# Side-chain replacements in an antibody Fv against ferredoxin

Target, a bacterial ferredoxin: MLKKKAVVDKSYCVACGQCEKHCPLNAISIFKGLYAEVNLSKCIGCGKCERICPASIIEITNLEVN

Starting heavy (HC) and light (LC) chains, each numbered sequentially: VH: QVQLVQSGAEVKKPGSSVKVSCKASGGSSSYYIDSWVRQAPGQGLEWMGGIVPILDLANYAQKFQGRVTITADESTSTAYMELSSLRSEDTAVYYCARKIIKPYELDDEIVWGQGTMVTVSS VL: QSVLTQPPSVSGAPGQRVTISCTGGNSNIEGGGFVHWYQQLPGAAPKLLIYGDNERPSGVPDRFSGSQSGTSASLAITGLQADDEADYYCQSRSRKTNRRFFGGGTQLTVL

This is the structural model for those sequences.
């Protein structure tokens, strides 16, 4: 089943924390100061992180979820 | 404009259970978090837990783990909080609160119920 | 049990500035993240004033502001008004467990 989830291009992330700050479900966080990381079981695909990312490297996309 | 209306005040004996309801009206979003917060007389706010109904995912404060159950019935737009094994220190006003998650908007709306007084006495 | 420490009370005269501290907001269990602020008027349910350390929801006047430095967060209220007399709570969450915690609350008196 396809569900909307956030996907981060980790190669370009600068770990600014804006996505973490605005996630209402604690579904995205900065991993060890390196990059944003998404917990797919908590993410509802609301798009706040996509809107706020200053580097525009987060995208809401349809992912296969079991 | 979402409004939350809670069930009425209750008086309970120690060892019993209470189930407080929180009915939402005026909204149609399926993107929200319902939380339960209590406040004993003259005391501060205490988070008990919450639920994300679209994920069927509840989370509870450690203090209440095992005694509290939070559920939601989306067909009636009603959330429930049940607290078991009641003690006198559970006497408090119990609030429900809904965080309405607006896709792509950063300024989520939070709405609170009016509170439900639960008194635990023998 | 609260892991966030607030002063029990603060006071100020009309028109003045007051601040309310919240210690432990970034240093709670597993790095507690961002701090939110609530106002509770006498007899009323709480109301969100500040989210994400320093963001104001629609309808909250700009004389309310939040800031964060190290292990502390602060709510500032300028142009103090009689209607600001209330209890104020900070809240943060555990990043590991997603559990929320309120501070003990601060009673603001307007003299």
């Amino acid at each position: 089943m396809l569900k909307k989830k956030a996907v981060v291009d980790k190669s370009y992330c600068v770990a600014c924390g804006q996505c973490e700050k605005h996630c209402p479900l604690n579904a995205i966080s900065i991993f060890k100061g390196l990059y944003a990381e998404v917990n797919l079981s908590k993410c509802i695909g609301c798009g706040k992180c996509e809107r706020i990312c200053p580097a525009s490297i987060i995208e809401i996309t349809n992912l296969e979820v079991n | 404009q979402v409004q939350l209306v809670q069930s009425g005040a209750e008086v309970k004996k120690p060892g019993s259970s209470v189930k407080v309801s929180c009915k939402a009206s005026g909204g149609s979003s399926s993107y929200y978090i319902d939380s339960w917060v209590r406040q004993a007389p003259g005391q501060g706010l205490e988070w008990m837990g919450g639920i994300v109904p679209i994920l069927d995912l509840a989370n509870y404060a450690q203090k209440f783990q095992g005694r509290v159950t939070i559920t939601a019935d989306e067909s009636t737009s009603t959330a429930y909080m049940e607290l078991s094994s009641l003690r006198s220190e559970d006497t408090a006003v119990y609030y429900c609160a809904r965080k309405i998650i607006k896709p792509y908007e950063l300024d989520d709306e939070i709405v609170w119920g009016q509170g439900t007084m639960v008194t635990v006495s023998s | 049990q609260s892991v966030l420490t607030q002063p029990p009370s603060v006071s100020g005269a009309p028109g003045q500035r007051v601040t309310i501290s919240c210690t432990g907001g970034n240093s709670n269990i597993e790095g507690g993240g961002f701090v939110h602020w609530y106002q509770q008027l006498p007899g009323a349910a709480p109301k969100l004033l500040i989210y994400g350390d320093n963001e104001r929801p629609s309808g909250v006047p700009d004389r309310f502001s939040g800031s964060q430095s190290g292990t502390s967060a602060s709510l500032a209220i300028t142009g103090l008004q009689a209607d600001d007399e209330a209890d104020y709570y900070c809240q943060s969450r555990s990043r590991k467990t997603n559990r929320r915690f309120f501070g003990g609350g601060t009673q603001l008196t307007v003299l």

All structures and binding outcomes here are computed, and none has been tested by experiment.

## Variant 1

Q: With HC Ile101 to Thr and HC Leu106 to Lys, is predicted binding better or worse?

A: Far worse, so the starting design stays. In CDR-H3, Ile101 lies against target Pro24, Ile44 and Cys46, and Leu106 against target His22, Lys48 and Arg51. The variant cannot be placed reliably. Lost hydrophobic contact, or added positive charge beside basic residues, may be responsible.

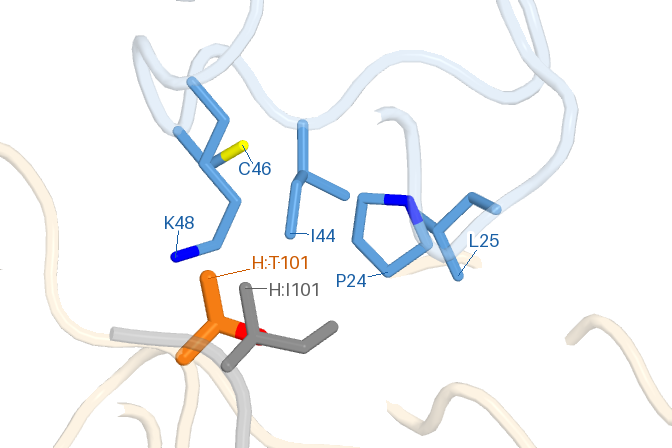
HC Ile101 to Thr near target Pro24, Ile44 and Cys46, with the old side chain gray, the new orange and target residues blue. Each close-up shows one of several predicted models, with close polar atoms joined by dashes; the text counts only contacts that most of the models share.

## Variant 2

Q: If I introduce LC Phe34 to Leu, does predicted binding go down?

A: No, it goes up, making this the best design so far. In CDR-L1, Phe34 rests against target Lys21, while Leu reaches target His22 too. The smaller, flexible side chain may fit this helix better, although contacts also shift elsewhere.

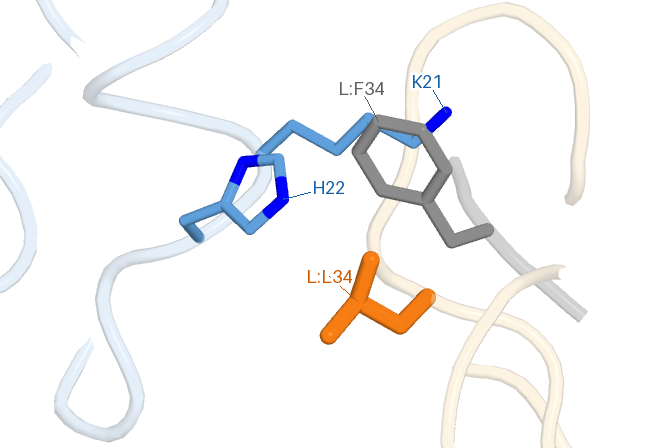
LC Phe34 to Leu by target Lys21 and His22, with the old binder superimposed on the new pose.

## Variant 3

Q: Are HC Lys99 to Gln, HC Asp107 to Thr and LC Gly33 to Leu harmful or helpful?

A: Helpful, by prediction, and all are carried forward. In CDR-H3, position 99 still grazes target Pro24, and 107 loses its faint contact with target Lys48. Position 33 in CDR-L1 still grazes target Lys21. LC Arg93 settles against target Asn26, but these small shifts offer no clear explanation.

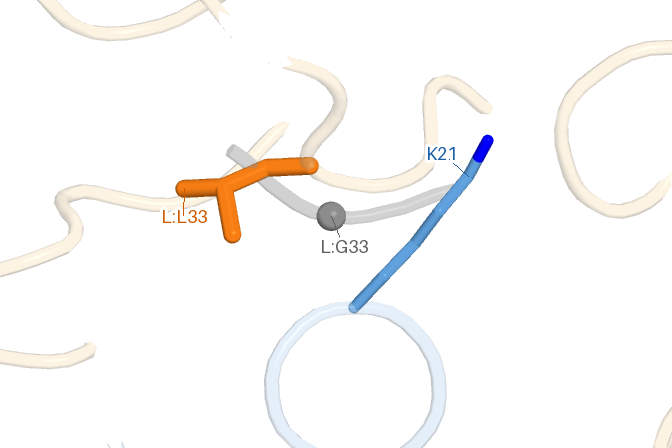
LC Gly33 to Leu beside target Lys21.

## Variant 4

Q: Assume HC Ile101 to Tyr and LC Leu34 to Tyr. Is binding predicted to drop?

A: Yes, sharply, and both are discarded. Tyr101 trades target Cys46 for Lys48, Tyr34 adds target His22, and LC Arg93 lets go of target Asn26. Either ring may be too bulky to preserve the fit.

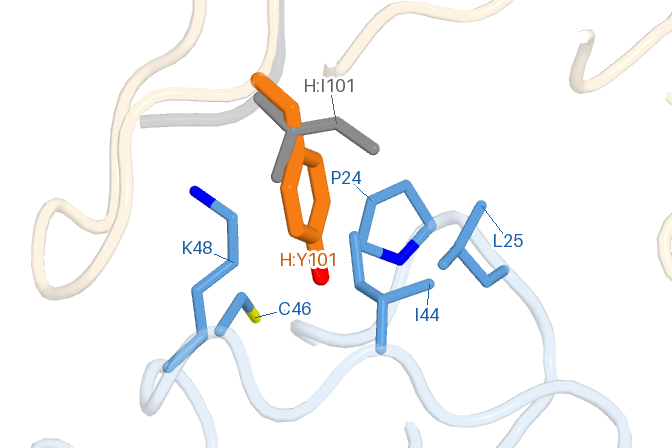
HC Ile101 to Tyr among target Pro24, Leu25, Ile44, Cys46 and Lys48.

## Variant 5

Q: Do HC Leu57 to Lys, HC Tyr104 to Thr and LC Gly32 to Ala improve binding?

A: No, a large regression is predicted, and none is kept. In CDR-H3, Tyr104 hydrogen-bonds to the target's Cys46 backbone, Glu50 and Arg51, whereas Thr only leans on Arg51. Lys57 in CDR-H2 gains a bond to the target's Ser41 backbone, and Ala32 in CDR-L1 remains peripheral. HC Ile101 and Leu106 also lose contacts, suggesting a wider disturbance of CDR-H3.

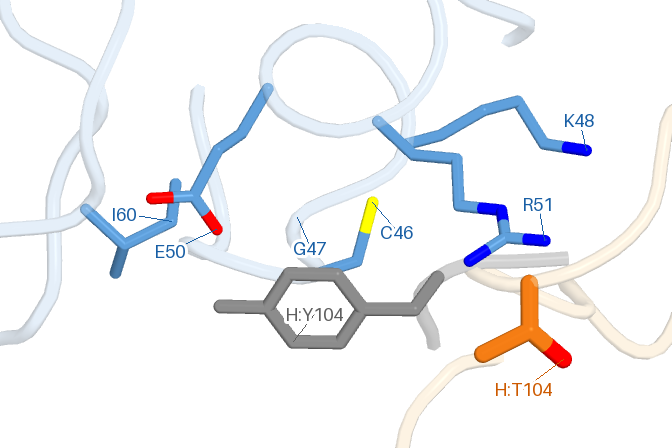
HC Tyr104 to Thr near target Cys46, Glu50 and Arg51.

## Variant 6

Q: Is HC Tyr104 to Leu alone expected to bind better or worse than the best design so far?

A: Worse, so Tyr stays. Leu keeps the backbone hydrogen bonds to target Cys46 and Arg51 but loses the packing and hydrogen bond with target Glu50. A wholly nonpolar side chain may suit this charged edge poorly.

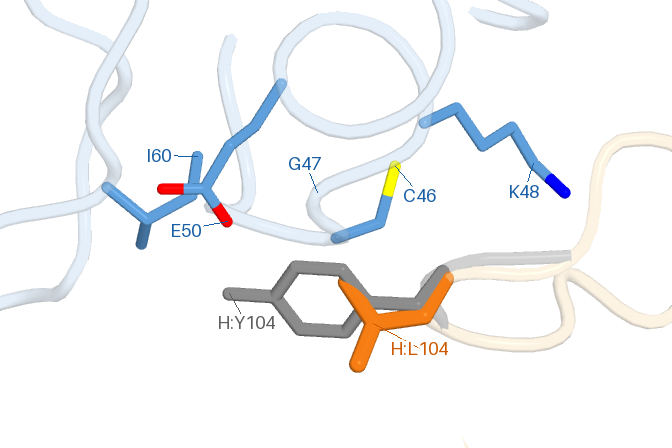
HC Tyr104 to Leu near target Cys46, Gly47 and Glu50.

## Variant 7

Q: If I introduce HC Leu106 to Val, LC Leu33 to Trp and LC Arg93 to Lys, does predicted binding fall?

A: Yes, and the set is dropped. Leu106 nestles against target His22, Arg51 and Ile52, while the shorter Val only skims that helical surface. Trp33 gains contact with target Glu20 and Lys21. In CDR-L3, Lys93 still bonds to target Asn26 but switches from the target's Glu20 backbone to Cys23. Lost packing at 106 may outweigh the gains.

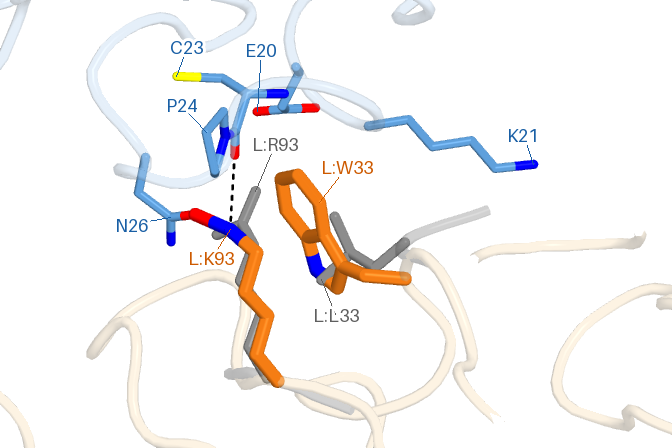
LC Arg93 to Lys and LC Leu33 to Trp near target Glu20, Lys21, Cys23 and Asn26.

## Variant 8

Q: Do HC Asp108 to Trp and LC Leu34 to Ala harm or help the complex?

A: They are predicted to harm it greatly, and neither stays. Asp108 in CDR-H3 forms a salt bridge with target Lys48, which the uncharged Trp cannot. Ala34 loses hold of target Lys21, and HC Lys102 loses its backbone bond to target Lys48. Both replacements could contribute.

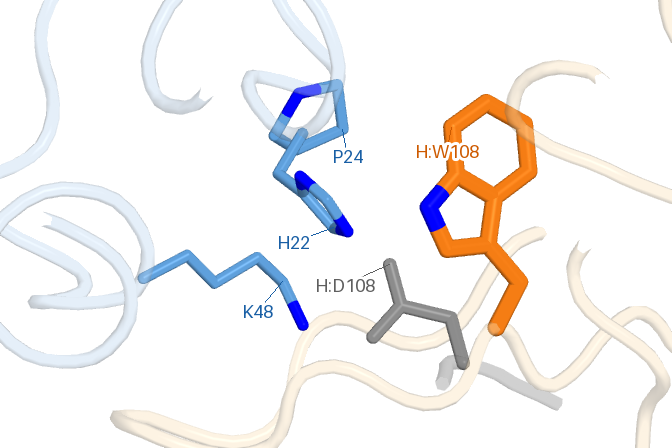
HC Asp108 to Trp near target His22, Pro24 and Lys48.

## Variant 9

Q: Given HC Tyr104 to His and HC Leu106 to Ala, is binding expected to weaken?

A: Yes, so the best design so far stands. His104 loses the hydrogen bonds of Tyr, and Ala106 gives up target His22 and Ile52. Both merely brush target Arg51, suggesting that this stretch of CDR-H3 loses its grip.

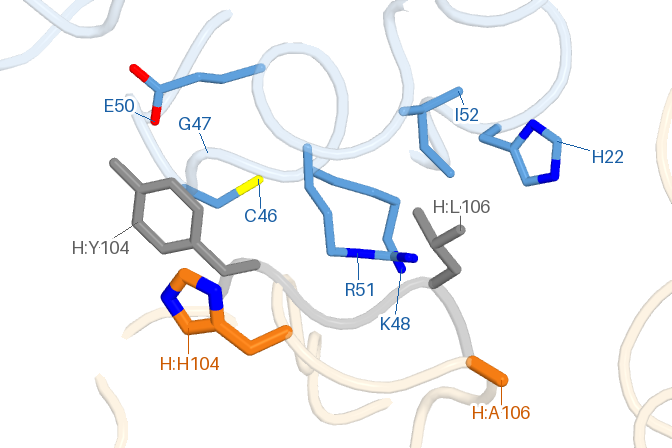
HC Tyr104 to His and HC Leu106 to Ala near target His22, Cys46, Glu50 and Arg51.

## Variant 10

Q: Are LC Arg95 to Lys and LC Asn98 to Glu an improvement?

A: Yes, a predicted improvement, and both are adopted. In CDR-L3, Lys95 keeps the salt bridge to target Glu20 and lies closer against it, though the backbone bond to target Asn26 goes. Glu98 retains contact with Asn26 and adds a salt bridge to target Lys42. Better charge pairing plausibly explains the joint gain.

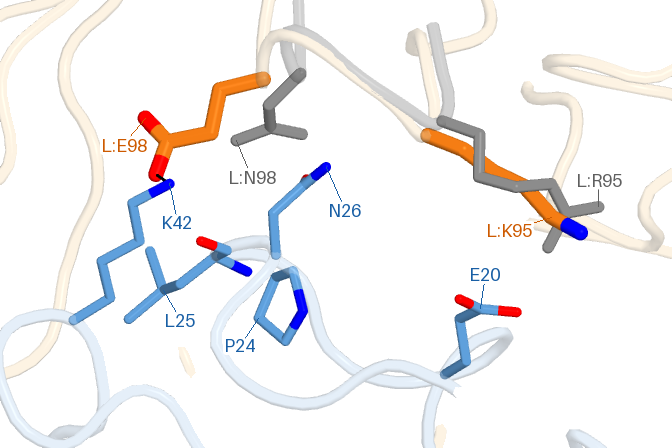
LC Asn98 to Glu and LC Arg95 to Lys near target Glu20, Asn26 and Lys42.

## Variant 11

Q: Would HC Tyr104 to Asp bind better or worse?

A: Neither; it is predicted to be about the same, and Tyr remains. Asp preserves the backbone bonds to target Cys46 and Arg51, but loses the ring's packing and puts negative charge near target Glu50. The ring seems dispensable, yet Leu keeps the same backbone bonds and fares worse. The contacts do not explain the difference.

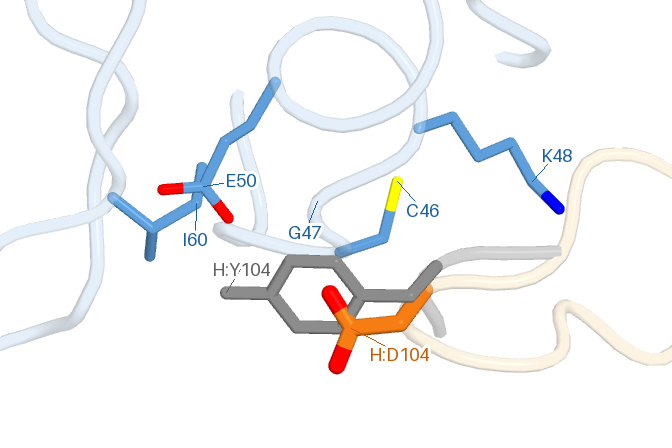
HC Tyr104 to Asp near target Cys46, Gly47 and Glu50.

## Variant 12

Q: If I introduce HC Leu106 to His, does computed binding go down?

A: Yes, it drops, and Leu stays. His makes only glancing contact with target His22, Arg51 and Ile52, where Leu sits snugly. This lone replacement suggests that the patch prefers a nonpolar side chain of leucine's reach, consistent with the variants containing Val, Ala or Lys.

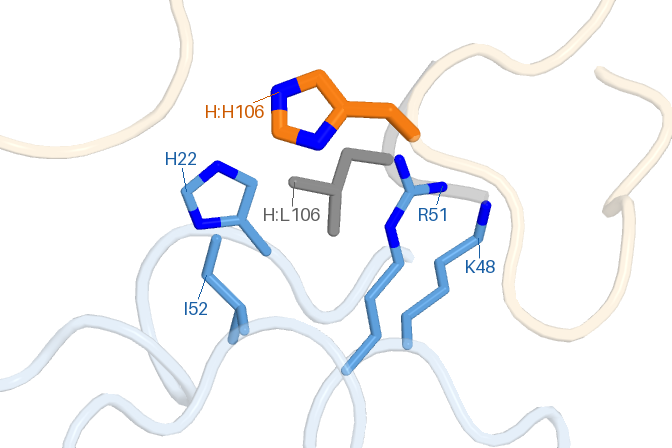
HC Leu106 to His near target His22, Arg51 and Ile52.

## Variant 13

Q: Are HC Leu55 to Trp, LC Leu33 to Tyr and LC Glu98 to Asp helpful or harmful?

A: Harmful in the model, so they are left out. In CDR-H2, Trp55 keeps target Lys42 but exchanges Ile44 for Leu25. Tyr33 stays marginal, like Leu. Asp98 loses the salt bridge to target Lys42, perhaps because it is too short, though its share of the decline is unknown.

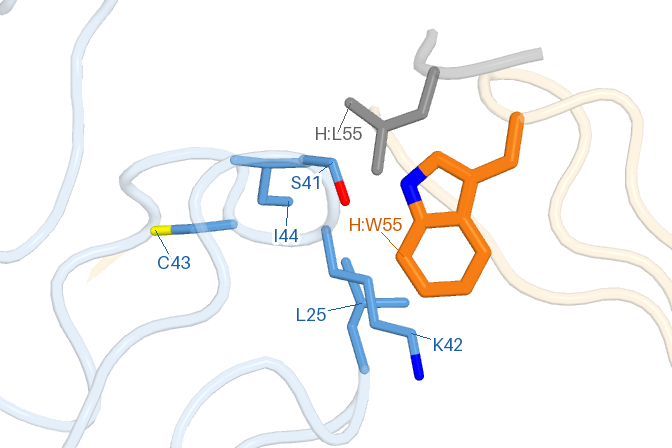
HC Leu55 to Trp near target Leu25, Lys42 and Ile44.

## Variant 14

Q: Assume HC Leu55 to Arg and HC Asp108 to Asn. Is binding predicted to drop?

A: Yes, steeply, and neither is retained. No dependable bound arrangement emerges. Arg brings positive charge to where Leu meets target Lys42 and Ile44, while Asn removes the charge paired with target Lys48. Either could be unfavorable against these lysines.

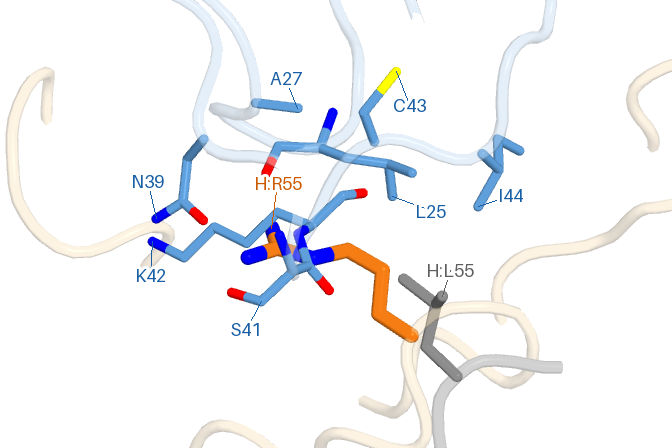
HC Leu55 to Arg near target Lys42 and Ile44, with the variant superimposed on the earlier design's pose.

## Variant 15

Q: Do HC Ile33 to Phe, HC Pro103 to Met and LC Ser94 to Asn represent an improvement?

A: No, a predicted regression, and all are set aside. Ile33 in CDR-H1 covers target Pro24 and Leu25, but Phe only brushes Leu25, perhaps a poorer match in shape. Met103 in CDR-H3 firms up contact with target Cys46, while position 94 in CDR-L3 loses its backbone bond to target Asn26.

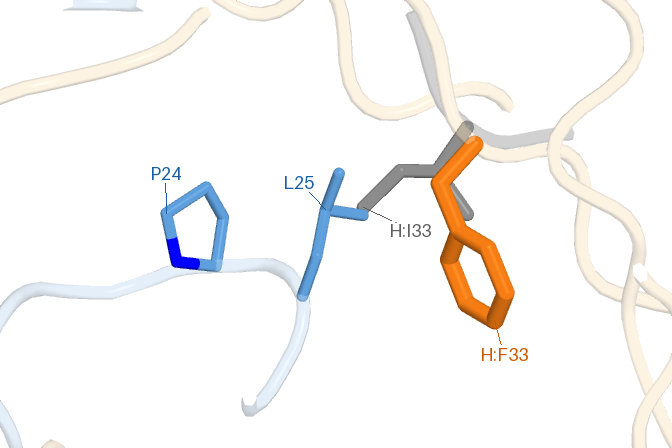
HC Ile33 to Phe beside target Pro24 and Leu25.

## Variant 16

Q: With HC Tyr31 to Met and LC Arg100 to Val, is modelled binding better or worse?

A: Better, and this becomes the best design so far. In CDR-H1, Met31 reaches target Cys46 as well as the Ile44 that Tyr meets. Val100 in CDR-L3 gives up a hydrogen bond to the target's Pro24 backbone, and HC Tyr104 loses its bond to target Glu50. Flexible hydrophobic packing may compensate, but neither replacement is tested alone.

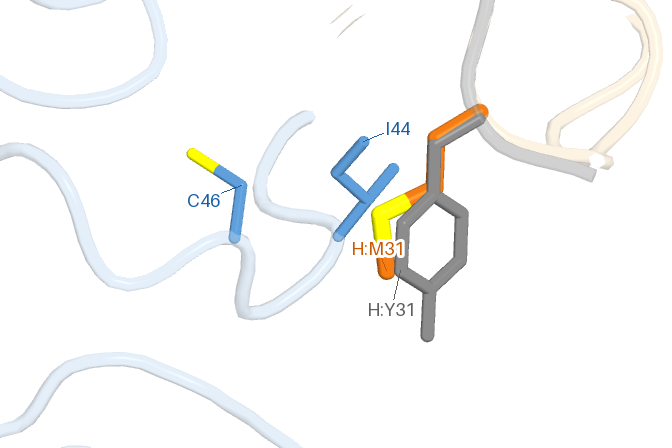
HC Tyr31 to Met beside target Ile44 and Cys46.

## Variant 17

Q: If I introduce HC Val52 to Thr, LC Leu34 to Phe and LC Glu98 to Asn, does predicted binding decline?

A: Yes, so none is taken up. Thr52 in CDR-H2 still meets target Leu25, and Phe34 matches Leu's contacts with target Lys21 and His22. Neutral Asn98 loses the salt bridge to target Lys42, and LC Arg93 loses its hydrogen bond to target Asn26. These polar losses are plausible causes.

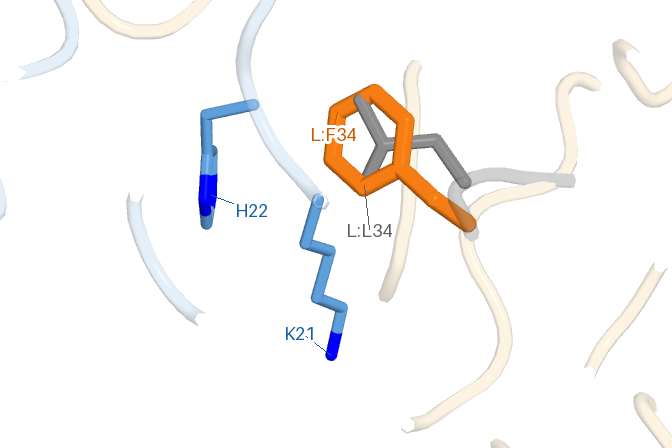
LC Leu34 to Phe beside target Lys21 and His22.

## Variant 18

Q: Do HC Leu57 to Met, HC Lys102 to Asn and HC Asp108 to Asn help or harm?

A: They are predicted to do great harm and are not kept. Met57 gains contact with target Lys42, and Asn102 in CDR-H3 preserves the backbone bond to target Lys48. Asn108 reduces the Lys48 salt bridge to a hydrogen bond, while HC Ile101 leaves target Ile44 and HC Tyr104 leaves target Cys46 and Gly47. The missing charge may let the loop shift.

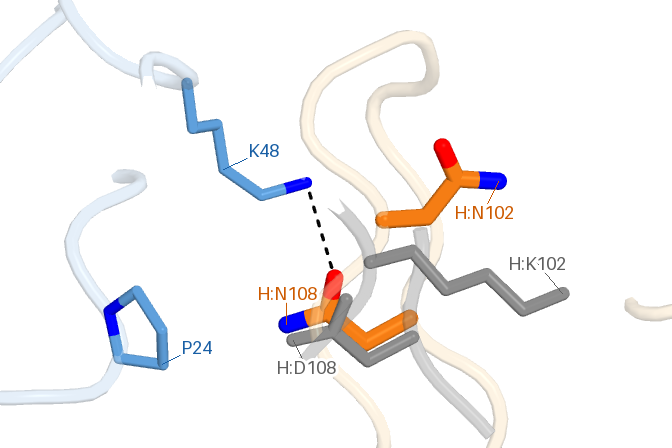
HC Asp108 to Asn and HC Lys102 to Asn near target Pro24 and Lys48.

## The overall best design

Variant 16 is the overall best, with a confidently modelled interface and far better predicted binding than the start. It carries HC Met31, Gln99 and Thr107, and LC Leu33, Leu34, Lys95, Glu98 and Val100.

Final sequences: VH: QVQLVQSGAEVKKPGSSVKVSCKASGGSSSMYIDSWVRQAPGQGLEWMGGIVPILDLANYAQKFQGRVTITADESTSTAYMELSSLRSEDTAVYYCARQIIKPYELTDEIVWGQGTMVTVSS VL: QSVLTQPPSVSGAPGQRVTISCTGGNSNIEGGLLVHWYQQLPGAAPKLLIYGDNERPSGVPDRFSGSQSGTSASLAITGLQADDEADYYCQSRSKKTERVFFGGGTQLTVL

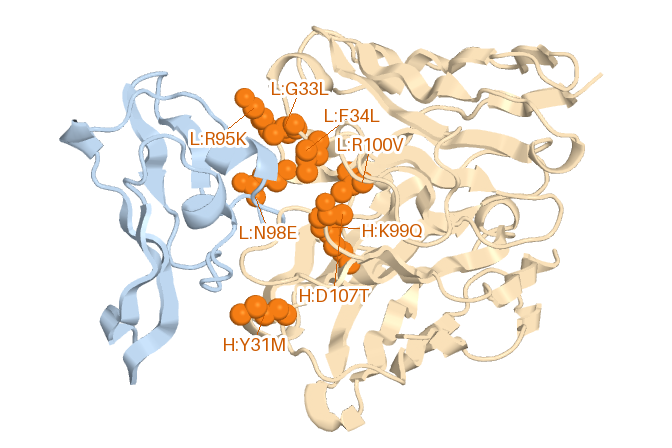
The final complex, with the target pale blue, the binder pale orange and side chains that differ from the start as orange spheres.

## What this target wants from a binder

The predictions favor medium-sized nonpolar side chains over target Pro24, Leu25, Ile44 and Cys46, supplied by HC Met31, Ile33, Val52, Leu55 and Ile101. Leucine suits HC 106, against target His22, Arg51 and Ile52, and LC 34, against target Lys21 and His22. These two preferences rest on single replacements, while most others come from combinations.

Around this core, the models favor complementary charges: HC Asp108 for target Lys48, LC Glu98 for target Lys42 and LC Lys95 for target Glu20. LC Arg93 holds target Asn26, and the CDR-H3 backbone bonds to target Cys46, Lys48 and Arg51, with Tyr or Asp serving about equally at HC 104.

The predictions disfavor aromatic bulk at HC 33, 55 and 101, short or polar residues at HC 106, Leu at HC 104, added positive charge at HC 55 or 106, and losing either acid that pairs with target Lys42 or Lys48.